Engineer: The surface our antibody Fv covers is a mostly helical patch, edged by loops and a strand, on a BON domain-containing protein from Myxococcia.

The target sequence is: MMHLDRPYEFDDDEARTRLRALADYWHAKHGIAATWTEDEVTLSGRVKGVKFEGRVQIGGGHVKAEVKAGFLAEKLGGRHYVQRKLDDYLDPAKTIEALQARVPR

The starting binder is: VH: QVQLVESGGGVVQPGRSLRLSCAASGFLVDYFKMHWVRQAPGKGLEWVALIRPIPDKKYYADSVKGRFTISRDNSKNTVYLQVNTLRAEDTALYYCARAAYRRARPRGIWFDYWGQGTLVTVSS VL: QSVLTQPPSVSAAPGQMVTISCSGSSSNIGRYGVSWYQHLPGTAPKLLIYDDSKRPSGIPDRFSGSKSGTSVTLGITGLQTGDEADYYCGTARKGDKRAVFGGGTKLTVL

Predicted structure:
């Protein structure tokens, strides 16, 4: 179980939209499904046959993620990958348009 | 090249309905807060409605609440305003506008892109 | 539902400067960032100033904005005939959910 906590300075709506772009990127690239509520997204899918589950809470200036991945995915640096994606998508220097454009097709 | 193009206006009698459309290009409408703003003849700008990207919530000016419905179709990249039970005071040029995202405090709202508007005329 | 108050019109000669005021309350201008829009008849409104004093890319620095308490001012220097337009201030109320606008100011360039 990976636990990540990434603060942000912009409002919660911007944070949700940025995570929407990341979820859309993962959906297009890996087939990961996302289910949204107002302050939470649940991620699920398979990456190279391994079950992946995540729960991400957004609010109060923080993105808090709990991610379950298979043993092999964690060995392949999955925490560092997820942390880098959160840092990248929550970087205020990145525009919403640029993040959105990363989604294949 | 962000662009917003409104359509669906026309001349209608009081009590009738229209559906206004705002076709967007250069961005995806479901990533942005999208608004309708109107301008009655000889008057200033009046905010009408908002649809948020996530969560998908809708907000209305008191003058139109219960009569107007904002919606979007992400497959067509289009925002709609269903304008029902039209009254003479609803006569206006209706603009679609995109809210910019804020980077820092204080909080606020401003519109970085607008369409050219679609005219609704309610006359007897 | 605060109404923002602007003068109905201002005028000046080409090359001169003009200011346009916008007055509100502690529940709108005193609390939230203010934007200014240029509206040329027959065109879309155009954002000139956001967050009280910031200019978007492509807006020349002869357009400026300032805030004092519950009032804001748009300044335009080096007036050109193409600046003849309606100018609106706008801000939020109830956070980022609802916008309010001033009544607009018609700028006439002699």
């Amino acid at each position: 179980m990976m636990h990540l906590d990434r603060p942000y300075e912009f409002d919660d709506d911007e944070a949700r939209t940025r995570l929407r772009a990341l979820a859309d990127y993962w959906h297009a690239k890996h087939g990961i499904a996302a289910t949204w509520t107002e302050d939470e997204v649940t991620l699920s899918g398979r990456v190279k046959g391994v079950k992946f589950e995540g729960r991400v809470q957004i609010g109060g200036g923080h993105v808090k993620a709990e991610v379950k991945a298979g043993f092999l995915a964690e060995k392949l640096g999955g925490r560092h990958y997820v942390q880098r994606k959160l840092d990248d998508y929550l970087d205020p220097a990145k525009t919403i348009e640029a993040l959105q454009a990363r989604v294949p097709r | 090249q962000v662009q917003l193009v409104e359509s669906g206006g026309g001349v209608v009698q009081p009590g009738r309905s229209l559906r206004l459309s705002c076709a967007a290009s250069g961005f995806l409408v479901d990533y942005f807060k999208m608004h309708w703003v109107r301008q009655a003849p000889g008057k200033g700008l009046e905010w009408v409605a908002l649809i948020r990207p996530i969560p998908d919530k809708k907000y209305y000016a008191d003058s139109v609440k219960g009569r107007f419905t904002i919606s979007r179709d992400n497959s067509k990249n289009t925002v709609y305003l269903q304008v029902n039970t039209l009254r003479a005071e609803d006569t206006a040029l209706y603009y679609c506008a995109r809210a910019a995202y804020r980077r820092a405090r204080p909080r606020g709202i401003w519109f970085d892109y607008w369409g050219q508007g679609t005219l609704v005329t309610v006359s007897s | 539902q605060s109404v923002l108050t602007q003068p109905p019109s201002v005028s000046a000669a080409p090359g001169q400067m003009v200011t346009i005021s916008c007055s509100g309350s502690s529940s709108n201008i005193g609390r939230y960032g203010v934007s200014w829009y240029q509206h040329l008849p027959g065109t879309a409104p155009k954002l000139l100033i956001y967050d009280d004093s910031k200019r978007p890319s492509g807006i020349p620095d002869r357009f400026s904005g300032s805030k004092s308490g519950t009032s804001v001012t748009l300044g335009i220097t080096g007036l050109q005939t193409g600046d003849e337009a309606d100018y609106y201030c706008g801000t939020a109320r109830k956070g980022d959910k609802r916008a309010v606008f001033g009544g607009g100011t018609k700028l006439t360039v002699l």

How do they meet?

Analyst: Numbering each chain sequentially, the heavy-chain loops lie across two helical stretches of the target, D13 to D24 and I96 to Q100, and reach its W36 and E38. All the structures and binding effects here come from computation rather than measurement. Each round is compared with the template, the best design so far.

Engineer: Say we engineer in heavy-chain Y101→L. Gain, loss, or no real change?

Analyst: A large predicted loss. This CDR-H3 tyrosine rests against target E14, T17 and I96 and hydrogen-bonds to T17. Leucine has neither ring nor hydroxyl, which may be why, but the variant has no reliable modelled placement to inspect.

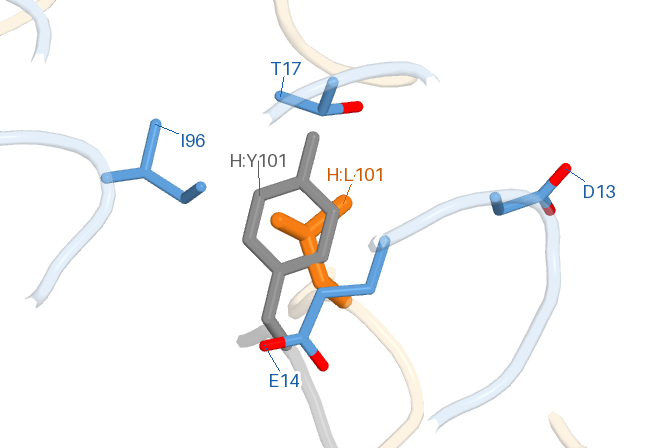
Heavy-chain Y101→L, with the old side chain gray, the new one orange, and target D13, E14, T17 and I96 blue. In every panel, a dashed line is a polar contact in that particular model; the text counts only contacts that most of the models share.

Engineer: Would heavy-chain L28→I + F32→N + K33→M + Y101→L strengthen the grip?

Analyst: No, the predicted grip is far weaker. In the template, heavy-chain L28 meets target Q100, F32 covers target I96 and E97, and K33 forms a salt bridge with target D13. The new contacts are uncertain. Since Y101→L is very damaging alone, we cannot judge the other substitutions.

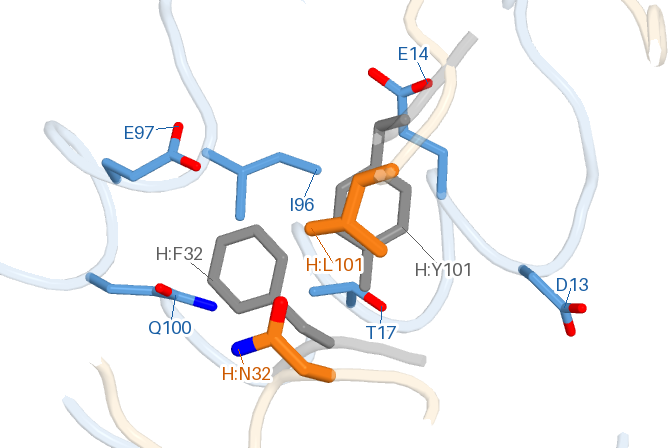
Heavy-chain Y101→L and F32→N, with target E14, T17, I96 and E97.

Engineer: Does heavy-chain D30→E + F32→Y + R98→K + Y101→F make a better binder?

Analyst: No, it is predicted to be far worse, with no dependable pose. Heavy-chain D30 and R98 originally pair with target R20 and E97, respectively. The substitutions preserve charge and aromatic rings, so reach and hydroxyl placement may matter, though no single culprit is isolated.

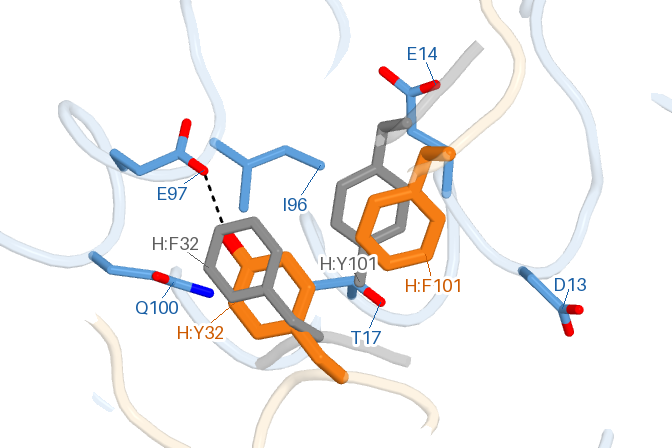
Heavy-chain Y101→F and F32→Y, with target E14, T17, I96 and E97.

Engineer: Sort heavy-chain F32→V into a bin: stronger, weaker, or no change.

Analyst: Much weaker, as modelled. The phenylalanine in CDR-H1 lies against target I96 and E97. Valine is also hydrophobic but probably too short to cover them, although its own contacts are unresolved.

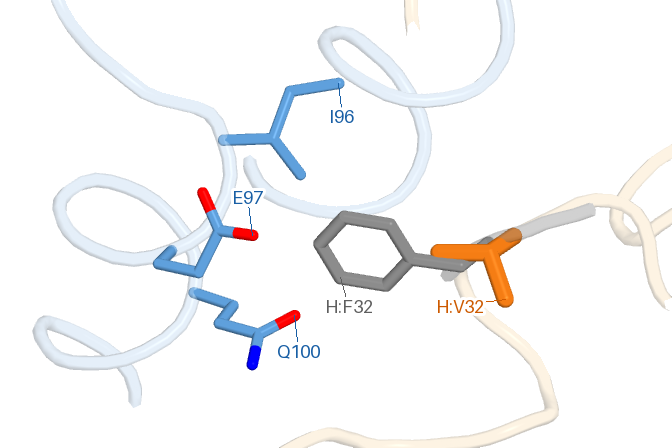
Heavy-chain F32→V beside target I96, E97 and Q100.

Engineer: Suppose we put in heavy-chain Y31→N. Gain, loss, or neither?

Analyst: A large computed loss. This tyrosine spans both helical stretches, touching target T17, R20, A21, I96 and Q100 while hydrogen-bonding to D24. No trustworthy pose emerges with asparagine, which presumably cannot fill that space.

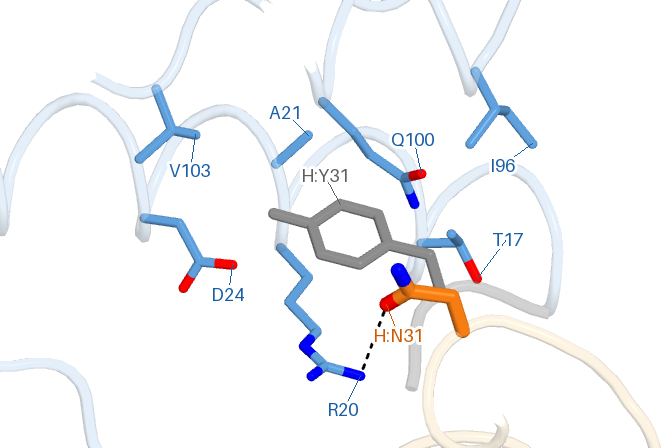
Heavy-chain Y31→N among target T17, R20, A21, D24, I96 and Q100.

Engineer: Would heavy-chain Y101→T tighten the hold?

Analyst: No, the expected hold is far weaker, and the binder's placement is unclear. Threonine keeps a hydroxyl, but close to the backbone. Together with the leucine result, this suggests that reaching target E14, T17 and I96 takes a long, flat side chain.

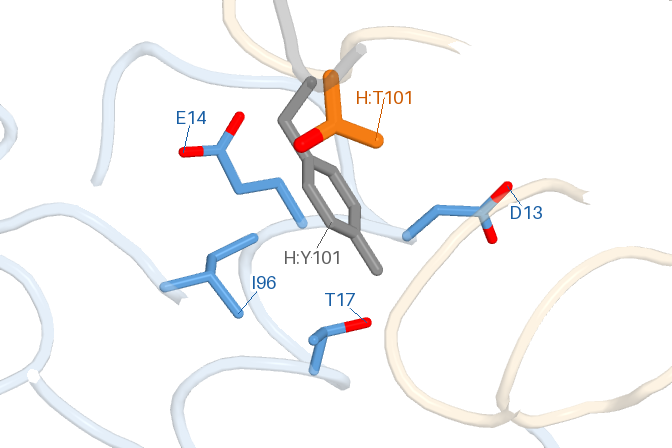
Heavy-chain Y101→T near target D13, E14, T17 and I96.

Engineer: Does heavy-chain R103→W improve the binder?

Analyst: No, it is predicted to be worse, so the starting design remains the template. The arginine only grazes target F10, E14 and P92, and tryptophan yields no reliable pose. A rigid, bulky ring may fit this edge poorly, but the contacts do not settle it.

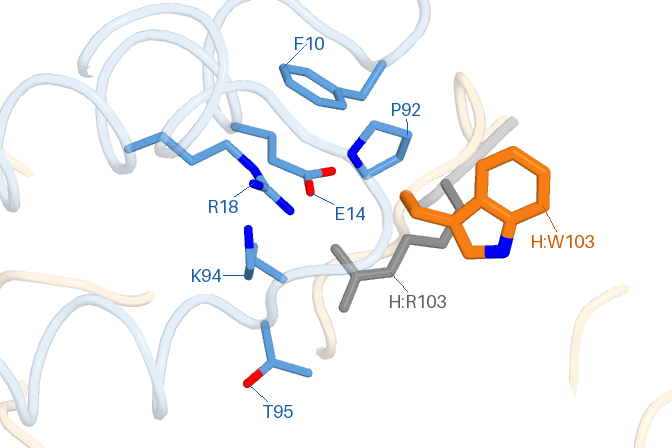
Heavy-chain R103→W near target F10, E14 and P92.

Engineer: Where does heavy-chain R52→Q belong: stronger, weaker, or unchanged?

Analyst: Stronger by prediction, and it becomes the template. The CDR-H2 arginine forms a salt bridge with target D13, which glutamine merely brushes. However, light-chain K97 now pairs with D13, and heavy-chain R105 with target D12. With heavy-chain K33 already at D13, removing a positive charge may let the others arrange more favorably.

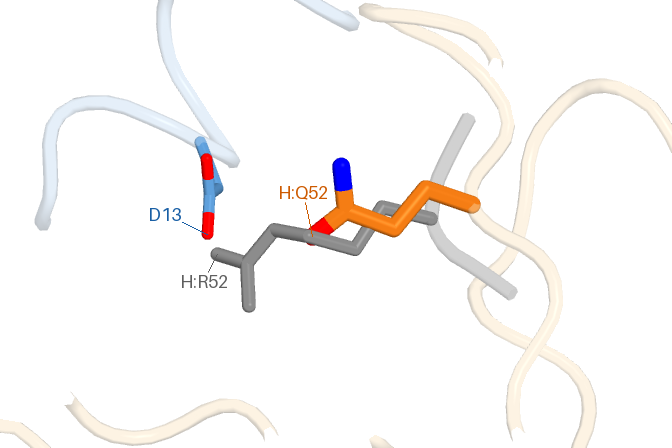
Heavy-chain R52→Q beside target D13.

Engineer: Say we add heavy-chain P55→L. Gain, loss, or no real change?

Analyst: No real predicted change, so proline stays. It touches target E38, while leucine also reaches W36 and T37. The wider contact brings no evident benefit.

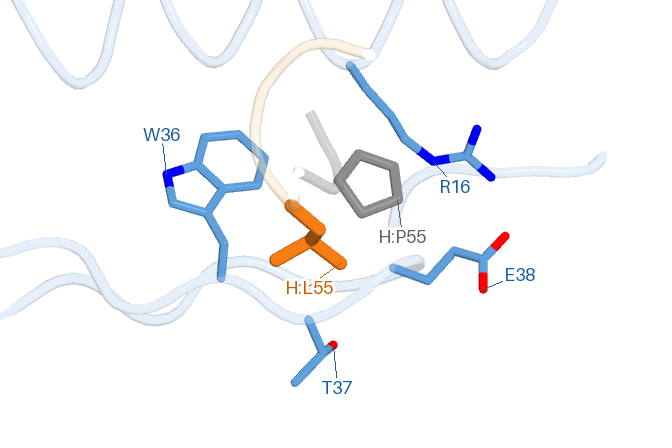
Heavy-chain P55→L with target R16, W36, T37 and E38.

Engineer: Would heavy-chain L28→R strengthen the grip?

Analyst: Yes, predicted binding improves, and the substitution joins the template. Leucine lies against target Q100 and bonds to it through the backbone. Arginine hydrogen-bonds to Q100 and to the backbones of target Q100 and V103, and extends along V103 and target R105. That polar reach apparently outweighs both the nearby like charge of R105 and heavy-chain Y31 losing touch with target I96.

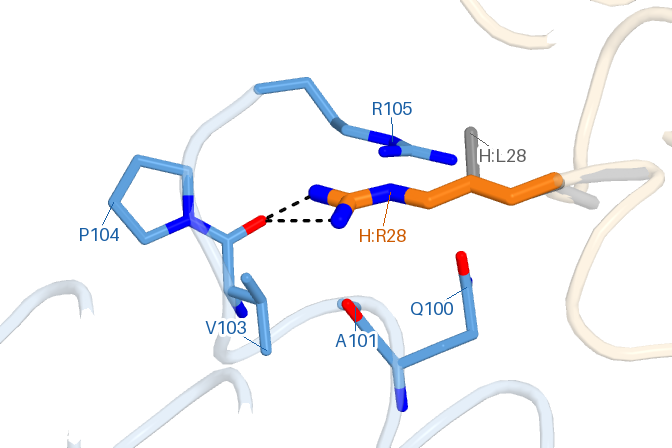
Heavy-chain L28→R alongside target Q100, V103 and R105.

Engineer: Does heavy-chain R28→W + I54→V + A99→Q + R103→S make a better binder?

Analyst: Yes, according to the prediction, and all four enter the template. Heavy-chain W28 gives up target V103 but hydrogen-bonds to Q100 and lies against it and target R105, without arginine's charge repulsion. Heavy-chain V54 keeps isoleucine's contacts with target R16, R20 and W36, while position 99 has no lasting contact either way.

Heavy-chain S103 settles against target P92, where arginine only skims P92 and T95, and heavy-chain R107 gains contact with target D11. Charge relief and a closer fit are both plausible, but no substitution can take the credit alone.

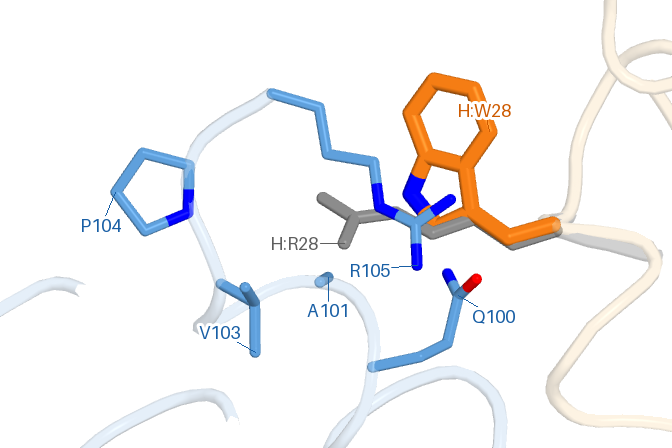
Heavy-chain R28→W alongside target Q100, V103 and R105.

Engineer: Which bin takes heavy-chain F32→K: stronger, weaker, or no change?

Analyst: Far weaker, as computed. Lysine gains a salt bridge with target E97 but loses the ring's packing against I96 and E97. Hydrogen bonds also vanish between the heavy-chain W28 backbone and target Q100, and between heavy-chain Y101 and target T17. The ring probably helps seat neighboring residues, which fits the valine result too.

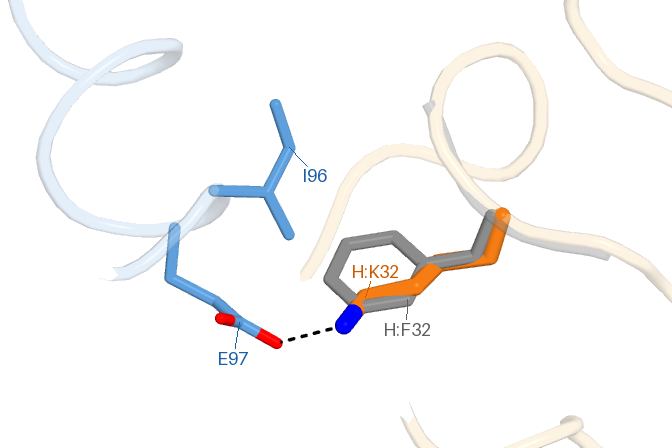
Heavy-chain F32→K beside target I96 and E97.

Engineer: Suppose we introduce heavy-chain W110→E. Gain, loss, or neither?

Analyst: Neither is predicted, and the template stands. This CDR-H3 position makes no sustained target contact with either side chain, which likely explains why it tolerates such different chemistry.

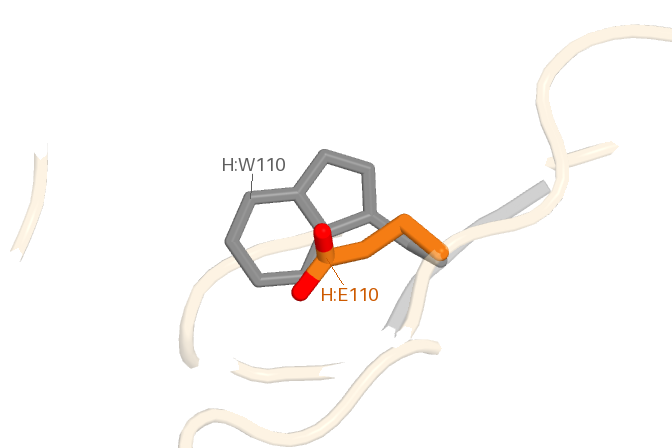
Heavy-chain W110→E, with no target residue close enough to draw.

Engineer: Would heavy-chain P55→L strengthen the current template's grip?

Analyst: No, modelled binding stays roughly level, and proline is kept. Here proline touches target R16 and E38, and leucine again adds W36 and T37. In both backgrounds, touching more of this edge fails to help.

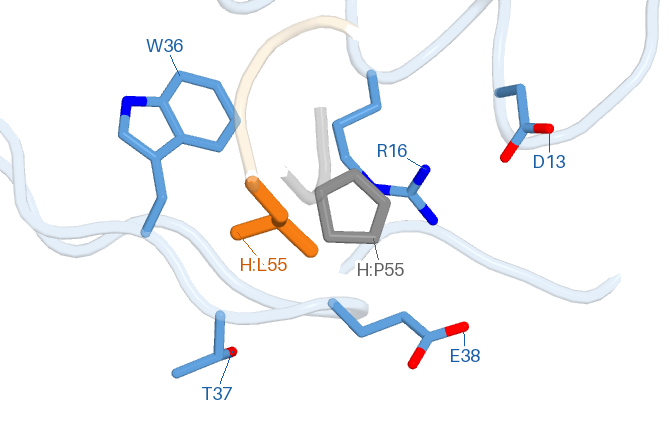
Heavy-chain P55→L with target D13, R16, W36, T37 and E38.

Engineer: Does heavy-chain D30→H + K33→Q + Y101→F + R105→Q improve the binder?

Analyst: No, the prediction is far worse, with no credible pose. The substitutions remove the charges that pair heavy-chain D30 with target R20 and R105, and heavy-chain K33 with target D13, plus the hydroxyl that bonds to target T17. Heavy-chain R105 by now only brushes target E9. The lost polar contacts are likely contributors, but their effects cannot be separated.

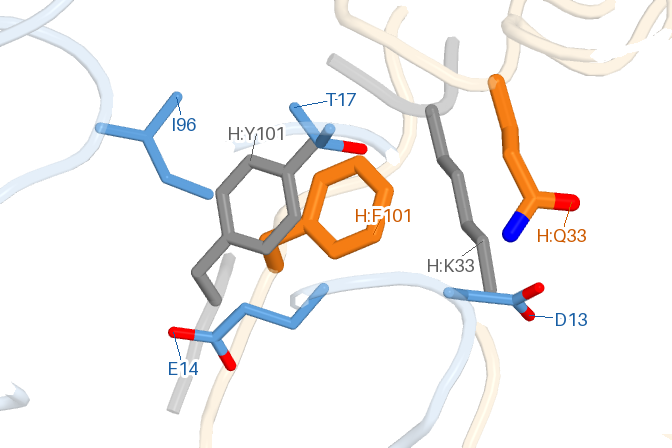
Heavy-chain Y101→F and K33→Q, with target D13, E14, T17 and I96.

Engineer: Sort heavy-chain R105→K: stronger, weaker, or no change?

Analyst: No appreciable change is expected, so arginine stays. It grazes target E9, and lysine grazes E9 and F10. Either positive side chain seems adequate for so loose a contact.

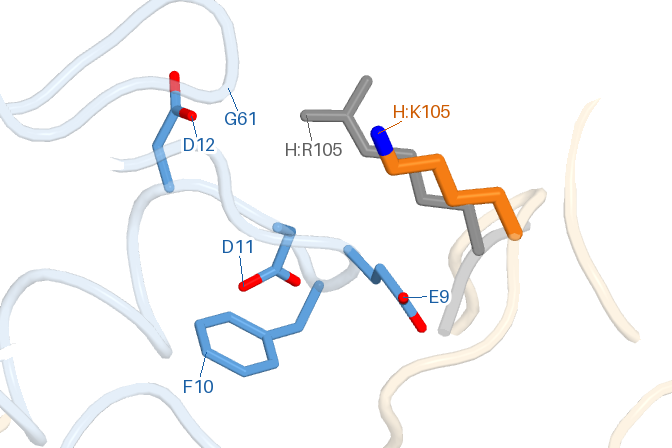
Heavy-chain R105→K near target E9, F10, D11 and D12.

Engineer: Which design is best overall?

Analyst: The one carrying heavy-chain L28→W + R52→Q + I54→V + A99→Q + R103→S. It is predicted to bind far better than the start, with a confidently modelled interface.

Its sequence is: VH: QVQLVESGGGVVQPGRSLRLSCAASGFWVDYFKMHWVRQAPGKGLEWVALIQPVPDKKYYADSVKGRFTISRDNSKNTVYLQVNTLRAEDTALYYCARQAYRSARPRGIWFDYWGQGTLVTVSS VL: QSVLTQPPSVSAAPGQMVTISCSGSSSNIGRYGVSWYQHLPGTAPKLLIYDDSKRPSGIPDRFSGSKSGTSVTLGITGLQTGDEADYYCGTARKGDKRAVFGGGTKLTVL

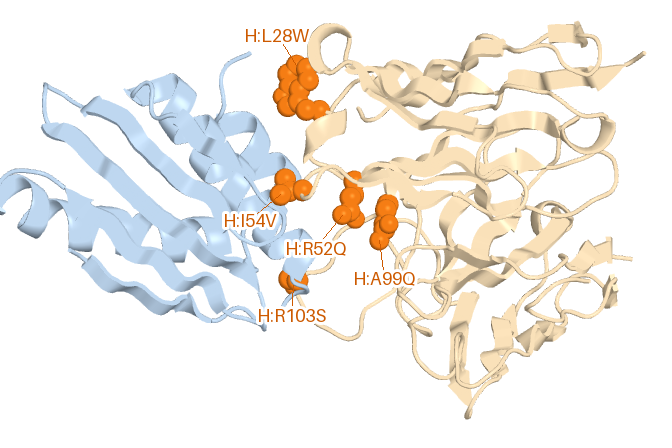
The whole final complex, with the target pale blue, the binder pale orange, and side chains that differ from the start as orange spheres.

Engineer: So what does this target want from a binder?

Analyst: The predictions favor an aromatic core of heavy-chain Y31, F32 and Y101 over the helices, with the tyrosines bonding to target D24 and T17. Around it, the best design keeps complementary charges, though none is tested alone: heavy-chain D30 faces target R20 and R105, heavy-chain K33 and light-chain K97 face target D13, and heavy-chain K57 and R98 face target E38 and E97.

Elsewhere on the heavy chain, they favor neutral glutamine over arginine at 52, and a large side chain at 28 that bonds to target Q100 and reaches beyond it. Small serine at 103 and valine at 54 fit, on evidence from a combined round, while the substitutions tried alone at 55, 105 and 110 offer little. The predictions argue against tryptophan at 103 and, above all, against trading a core ring for a smaller or charged side chain, even one that gains a salt bridge.